# Designing a nanobody against a Streptomyces DUF4241 protein

The target is a DUF4241 domain-containing protein from *Streptomyces*: MAPRARGGIRTREYGMVWAGHPRLTAGPRMTAYLHSVFVPGTRLGPVYDLSGDVTVTELIHAATIRVPSGRLGVGTPWPDESFAAGPAEERPDGEWWELAERIPPGAYRVETAWTSAPFEYLGETLDLRDCSGTRLIVRDEPVVGWEMALGVGERVEDVPQGLEPGVYLEAGPGCFADAAHRRTLTRLFRKAREETAARPGESVERSTEALPDGNELVRDDTAGADLMTVAVGDGTMVSWLGRTAGGELAAVVVAPDVPMLSERARIAPTD

The starting nanobody, numbered sequentially along its chain: QVQLVESGGGLVQPGRSLRLSCAASGYLYDFRVLAWYRQAPGKQRELVASIVGPDITIYADSVKGRFTISRDNGKNTVYLQMNSLKPEDTAVYYCNVDDNDYWGQGTQVTVSS

A model of the two together, with the target as the first chain:
């Protein structure tokens, strides 16, 4: 590896700024979005047919999840309905679910960001709330850049031009989970759903835990591992890696961009 | 076009309960409004209950306190729990999302002694 020469500093360089792969690195607009979506008070702009701006109003500590393996899964809690980005035969397990990058074994704070916008319904102006992003915090350090995560066994060359790496979702939520315990965690999630379906109209104690933001938490206390649902839209669920100046992983984010919020309105732009 | 399939209706005596289900195509997160309507013979279709966004529920006065709308996002399903049923609740019940133009066949609820 050739050293970077700068002002006579050859072999003990410090203060290098992280530089991500060009095809994975967020551009200026996406970088601004990924930062601002987690800042209460931020105006994300107007959406056609709403009477005002979409504004970030709240950041909720939804859960602290245990990832004892250090292997983070970002996928679907529905094992029968998950898809890998790209053809299944080109992935190690035929499924994109686990991030290639490891995190230290441990427990991680997960936060969700929420927006508010005026919405006219039945002659009233309601305060329409929506989730604008989910963030798993690895290090409490400033993020200086973002890049799209790759899955286990995936290389940047495997990502076709114009496509994004990630899990393709058609139904239900996404999730953060300890990937080493995926089968048990997703089975527990499905079991809770089956228990509810078997007793329609009845109040039954669920095997999942409701979180302050409305998501669900599944705990495998034998393994000390967790799964938390993540609100996502239809399509490829991209995971964003937030990098410190030293290149260390500070955060993992799943967030729709502002155009996805506008597309929910299904109306022509106001400008 | 969104597809909607209602189920869970039937014939019940006054004071009993029923739970209606509605399966919708697409993700529930893509819809701002999830709603139940009903139509009695010779009457216009009327709103029974709706969910707006994640947590705002709205009920017709005639069903408030007796009916509960809810959803299961993992199954793309909207529910209507109907308790303390009365003969005037007799109708075909329909679900809808974002007031789309497509309506399912509905599910018949008949409350009779």
């Amino acid at each position: 590896m050739a050293p970077r020469a700068r002002g006579g500093i050859r072999t003990r360089e410090y203060g290098m700024v992280w530089a991500g792969h060009p095809r994975l690195t967020a551009g200026p607009r996406m970088t601004a979005y990924l930062h601002s979506v987690f800042v209460p008070g931020t105006r994300l702009g107007p959406v056609y047919d709403l009477s005002g701006d979409v504004t970030v109003t709240e950041l909720i500590h939804a859960a602290t999840i245990r990832v004892p393996s250090g292997r983070l899964g970002v996928g679907t809690p529905w094992p029968d309905e998950s898809f890998a980005a790209g053809p299944a035969e080109e992935r190690p397990d035929g499924e994109w679910w686990e991030l290639a990058e490891r995190i230290p074994p441990g427990a991680y704070r997960v936060e969700t960001a929420w927006t508010s916008a005026p919405f006219e319904y039945l002659g009233e102006t309601l305060d329409l709330r929506d989730c604008s992003g989910t963030r798993l915090i690895v290090r409490d350090e400033p993020v200086v850049g973002w890049e799209m995560a790759l899955g286990v066994g995936e290389r940047v060359e495997d990502v076709p031009q114009g496509l994004e790496p990630g899990v393709y979702l058609e139904a239900g939520p996404g999730c953060f989970a300890d990937a080493a315990h995926r089968r048990t965690l997703t089975r527990l999630f499905r079991k809770a759903r089956e228990e509810t379906a078997a007793r329609p109209g009845e109040s039954v104690e669920r095997s999942t835990e409701a979180l302050p933001d409305g998501n669900e938490l599944v705990r495998d206390d034998t393994a000390g591992a967790d799964l938390m649902t993540v609100a996502v839209g239809d399509g490829t669920m991209v995971s964003w890696l937030g990098r410190t100046a030293g290149g260390e992983l500070a955060a993992v984010v799943v967030a729709p961009d502002v155009p996805m919020l506008s597309e929910r309105a299904r109306i022509a732009p106001t400008d | 076009q969104v597809q909607l399939v209602e189920s869970g209706g039937g014939l019940v005596q006054p004071g009993r309960s029923l739970r209606l289900s509605c399966a919708a195509s697409g993700y529930l997160y893509d819809f701002r409004v999830l709603a139940w309507y009903r139509q009695a013979p010779g009457k216009q279709r009327e709103l029974v209950a709706s969910i707006v966004g994640p947590d705002i529920t709205i009920y017709a006065d005639s069903v408030k306190g007796r009916f509960t709308i809810s959803r299961d996002n993992g199954k793309n399903t909207v529910y209507l729990q109907m308790n303390s049923l009365k003969p005037e609740d007799t109708a075909v019940y329909y679900c809808n999302v974002d007031d789309n133009d497509y309506w399912g066949q509905g599910t018949q609820v008949t409350v009779s002694s």

All structures here are computer models, and every effect on binding is predicted from them, not measured.

## The CDR1 and CDR2 loops

What happens if the nanobody's CDR2 receives V52S+I56F? The candidate is expected to be a far weaker binder than the starting design, which remains the working design. Val52 lies against the target's Phe119, Tyr121 and Leu126, and Ile56 also touches Leu126. After the substitutions, no reliable binding pose emerges. A polar serine may suit this hydrophobic patch poorly, or phenylalanine may be too bulky, but the pair cannot tell us which.

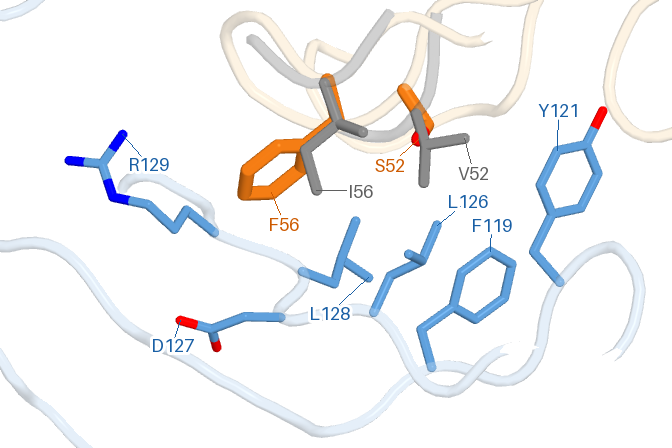
V52S+I56F is laid onto the earlier pose near the target's Phe119, Tyr121 and Leu126, with old side chains gray, new ones orange and target residues blue. In every panel, a dashed line is a polar contact in that particular model; the description keeps to bonds found in a majority of the models.

How does Y29K in CDR1 fare? The calculation rates it about level with the working design, so Tyr29 stays. The tyrosine rests against the target's Ala231, whereas lysine reaches Gly214 and Asn215. Trading an aromatic ring for a flexible, charged chain makes little difference, suggesting that the ring contributes little overall.

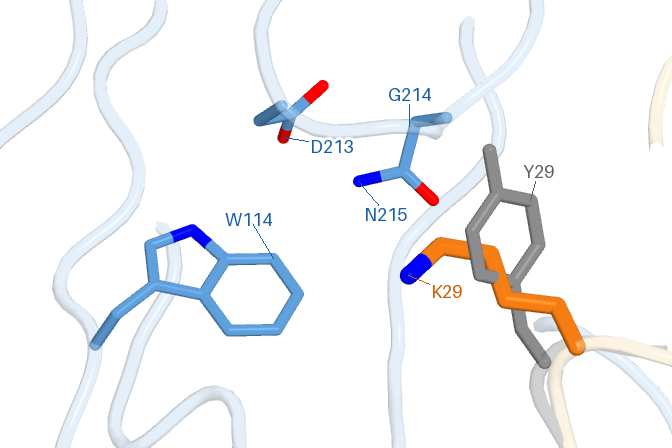
Y29K is shown near the target's Trp114, Gly214 and Asn215, with the old binder laid onto the new pose.

What about D30N, one position along? This candidate outperforms in silico and becomes the working design. Asp30 sits close to the target's Asp234, placing like charges together. Asparagine is similar in size but neutral, and only grazes the target's Ala171, Gly172 and Val232, so relief of repulsion is a likely explanation.

Other contacts shift too. In the nanobody's framework, Asp72 gains a salt bridge to the target's Arg206, and Lys75 a hydrogen bond to the backbone of Val204. In CDR2, Ile58 loses contact with the target's Leu122.

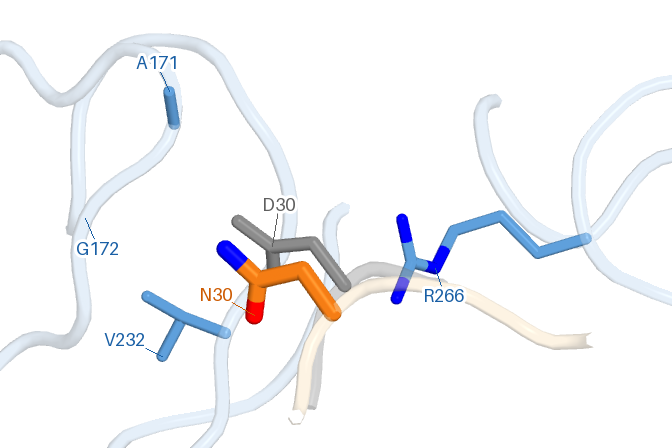
D30N is shown beside the target's Ala171, Gly172 and Val232, with the old binder laid onto the new pose.

What does V52P do in CDR2? It is strongly disfavored by the calculation and is dropped. Valine's contacts with the target's Phe119, Tyr121 and Leu126 give way to a model with no dependable pose. Proline is also small and nonpolar, but it restricts the backbone and lacks an amide hydrogen, so it may distort the loop that meets this patch.

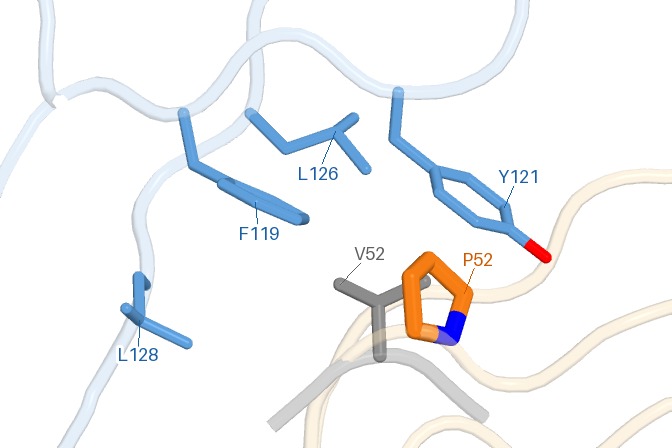
V52P is shown with the target's Phe119, Tyr121, Leu126 and Leu128.

And I56Y in the same loop? The candidate underperforms in silico, so Ile56 remains. Both side chains touch the target's Leu126, but with tyrosine the nanobody's Arg32 loses contact with the target's Phe119. The larger ring may nudge the loops out of register while finding no new partner of its own.

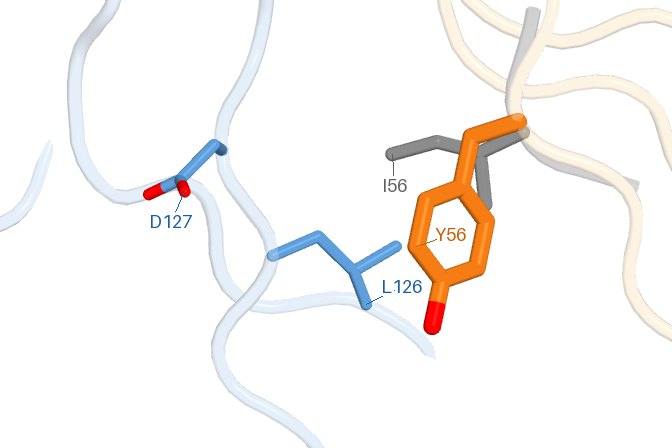
I56Y is shown beside the target's Leu126 and Asp127.

Back in CDR1, what comes of Y29S? This candidate is expected to be a stronger binder, and it takes over as the working design. Tyr29 touches the target's Gly214 and Ala231, while serine has no consistent partner. However, neighboring Asn30 gains a hydrogen bond to the backbone of the target's Ala171. A small residue may let the loop settle in a way that neither tyrosine nor the long lysine allows.

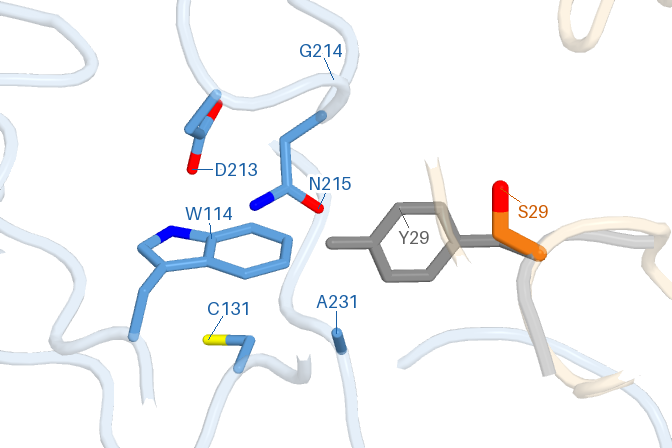
Y29S is shown near the target's Trp114, Gly214, Asn215 and Ala231.

How does CDR1 respond to Y27R+R32Y? The pair underperforms badly in silico and is discarded. Tyr27 nestles against the target's Trp78, Gly172 and Pro173, hydrogen-bonds to Glu216, and makes a backbone-to-backbone bond with Ala171. Arg32 touches the target's Leu128. With both replaced, the model cannot place the nanobody with confidence. Tyrosine's combination of a flat ring and a hydroxyl is probably hard to replace at position 27, although either substitution could be responsible.

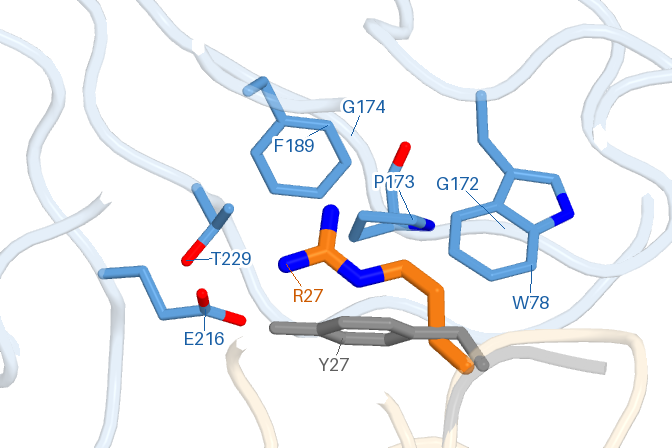
Y27R is laid onto the earlier pose among the target's Trp78, Gly172, Pro173 and Glu216.

What if both loops change, with V33F+I56H? A much weaker binder is predicted, and the working design stands. Val33 meets the target's Phe119 and Tyr121, and Ile56 meets Leu126, but the candidate has no convincing pose. Both substitutions put rings where compact, branched side chains sat. Crowding is plausible, as is a cost from histidine's polarity, and their effects cannot be separated.

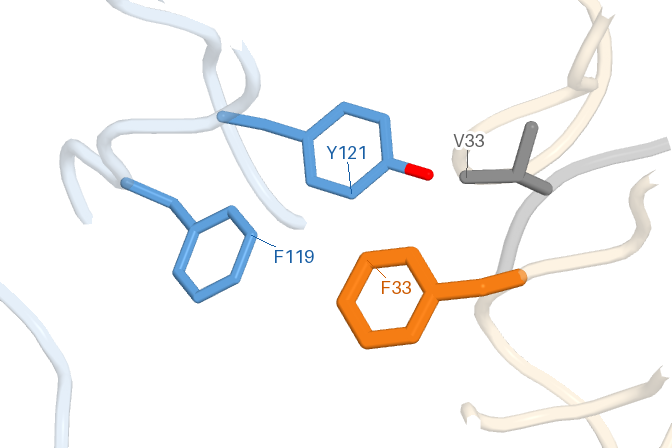
V33F is shown beside the target's Phe119 and Tyr121.

Where does D55N in CDR2 leave the design? The calculation disfavors it, so Asp55 is retained. The aspartate makes only a marginal contact with the target's Arg129 in the working design, though they form a salt bridge in the starting model. Asparagine keeps no lasting contact. The same substitution is favored at position 30, near an acid; here, near an arginine, it probably removes a useful attraction.

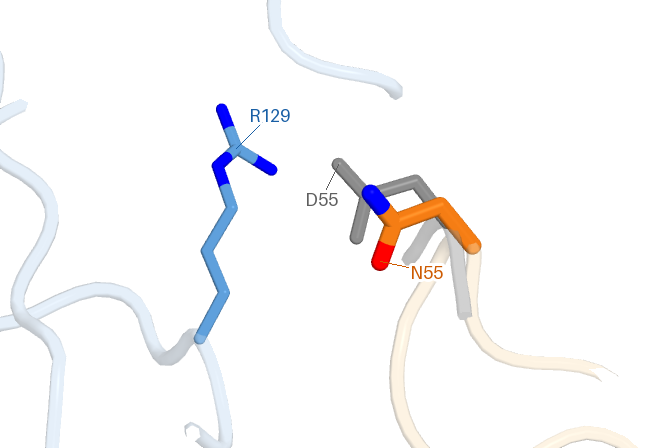
D55N is shown with the target's Arg129.

What follows from F31Y+T57I, in CDR1 and CDR2 respectively? The candidate is favored by the calculation and becomes the working design. Neither position holds a steady contact with the target, before or after. Elsewhere, the nanobody's Tyr27 and Asn73 gain packing against the target's Glu216, and Asn73 hydrogen-bonds to the backbone of Gly214. An indirect effect on loop shape is possible, but the contacts do not reveal the cause or which substitution matters.

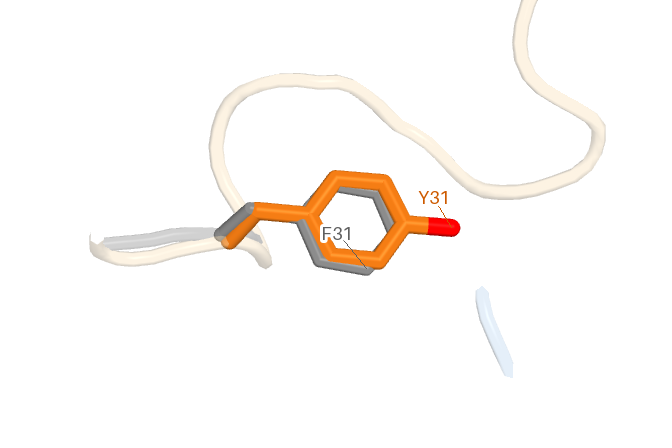
F31Y is shown, with no target residue close enough to be drawn.

## Around the target's Tyr121 and its neighbors

How does S50M, at the base of CDR2, compare? It is heavily disfavored by the calculation, and Ser50 stays. Serine both touches the target's Tyr121 and hydrogen-bonds to it, whereas methionine keeps only the touch. The nanobody's Val52 and Ile58 also lose Tyr121, and Val33 loses Phe119. New contacts, from Ile56 to the target's Asp127 and from Asp99 to Tyr121, evidently do not compensate. The longer side chain seems to disrupt a close fit as well as remove a hydrogen bond.

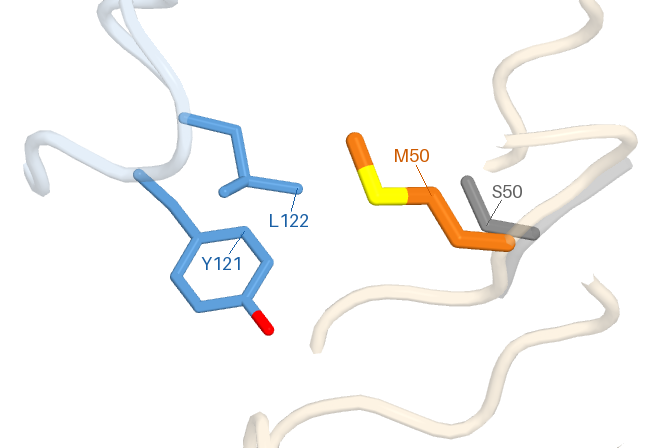
S50M is shown beside the target's Tyr121 and Leu122.

What is the effect of R32G in CDR1? The candidate is expected to be a far weaker binder and is set aside. In the working design, Arg32 forms a salt bridge with the target's Asp49 and lies against Phe119 and Leu128. With glycine, no trustworthy pose is found. Arginine offers both a charged tip and a long nonpolar stem; glycine supplies neither and may also loosen the loop.

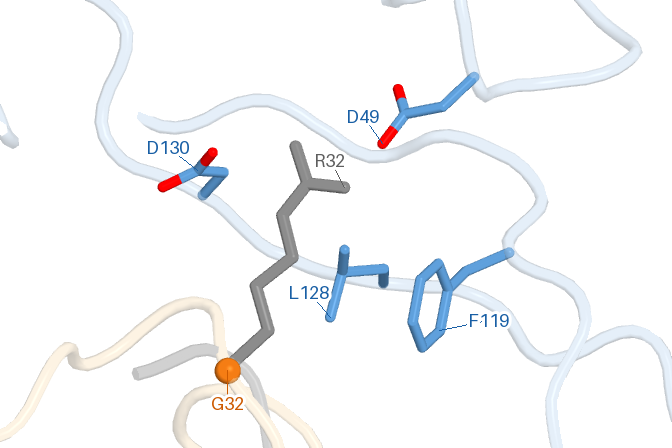
R32G is laid onto the earlier pose near the target's Asp49, Phe119 and Leu128.

What about I56L+D99V, which changes CDR2 and CDR3? This pair underperforms in silico and is not carried forward. Leucine touches the target's Leu126 as isoleucine does, and valine brushes Tyr121 as lightly as aspartate does. The nanobody's Leu47 even gains contact with the target's Leu122. These contacts do not explain the decline, and neither substitution can be blamed alone.

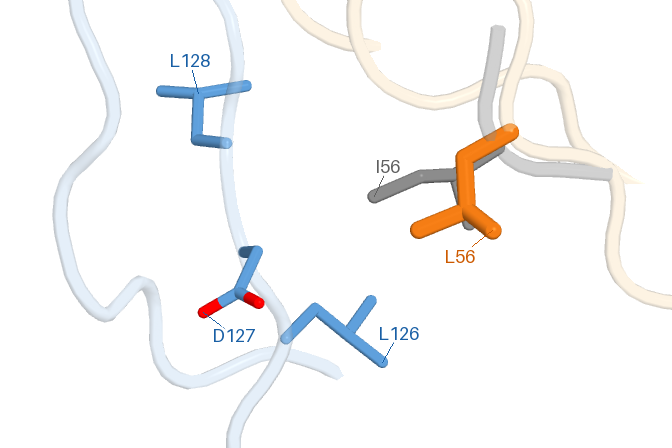
I56L is shown near the target's Leu126, Asp127 and Leu128.

And what does D99E+D101E do in CDR3? The calculation sees essentially no change, leaving the working design as it is. Glu99 reaches the target's Tyr121 more fully than Asp99 does, while position 101 stays clear of the target with either residue. Both charges are preserved, and the added length appears to matter little at this edge of the interface.

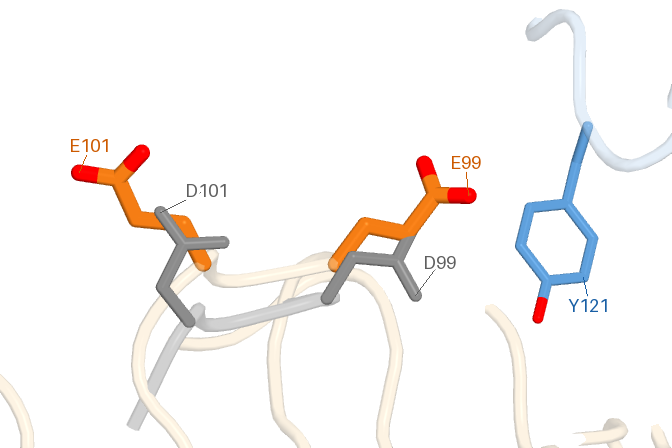
D99E+D101E is shown with the target's Tyr121.

## What this target wants from a binder

The best design carries Y29S+D30N+F31Y+T57I and is expected to be a much stronger binder than the start, with a confidently modelled interface: QVQLVESGGGLVQPGRSLRLSCAASGYLSNYRVLAWYRQAPGKQRELVASIVGPDIIIYADSVKGRFTISRDNGKNTVYLQMNSLKPEDTAVYYCNVDDNDYWGQGTQVTVSS

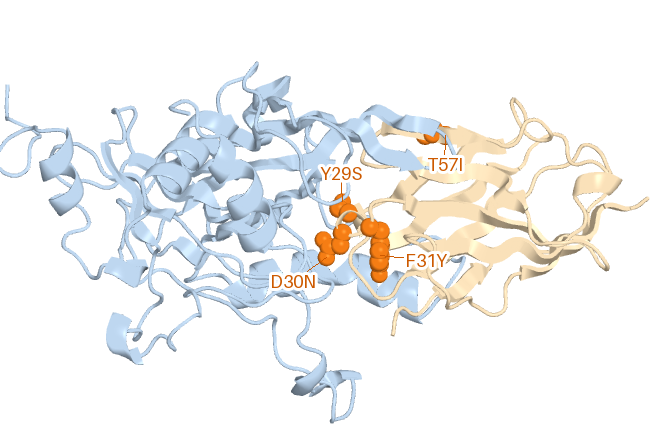
The final complex is shown with the target pale blue, the binder pale orange and the side chains that differ from the start as orange spheres.

The predictions favor compact hydrophobic side chains against the target's Phe119, Tyr121 and Leu126, supplied by the nanobody's Val33, Val52, Ile56 and Ile58. Beside them, the small Ser50 hydrogen-bonds to Tyr121. Complementary charges flank this patch, with the nanobody's Arg32 paired to Asp49 and its Asp55 to Arg129.

In CDR1, the models favor keeping Tyr27 against the target's Trp78, Pro173 and Glu216, with a small residue at 29 and a neutral asparagine at 30 that bonds to the backbone of Ala171 and Gly172. Tyr31 and Ile57 are supported only as a pair. Framework residues 72 to 76 extend the modelled interface to the target's Arg193, Val204, Arg206 and Glu216, though no candidate tests them directly.

The predictions argue against an acid at 30, proline at 52, extra bulk at 50 or 56, and removal of Arg32's side chain or Asp55's charge.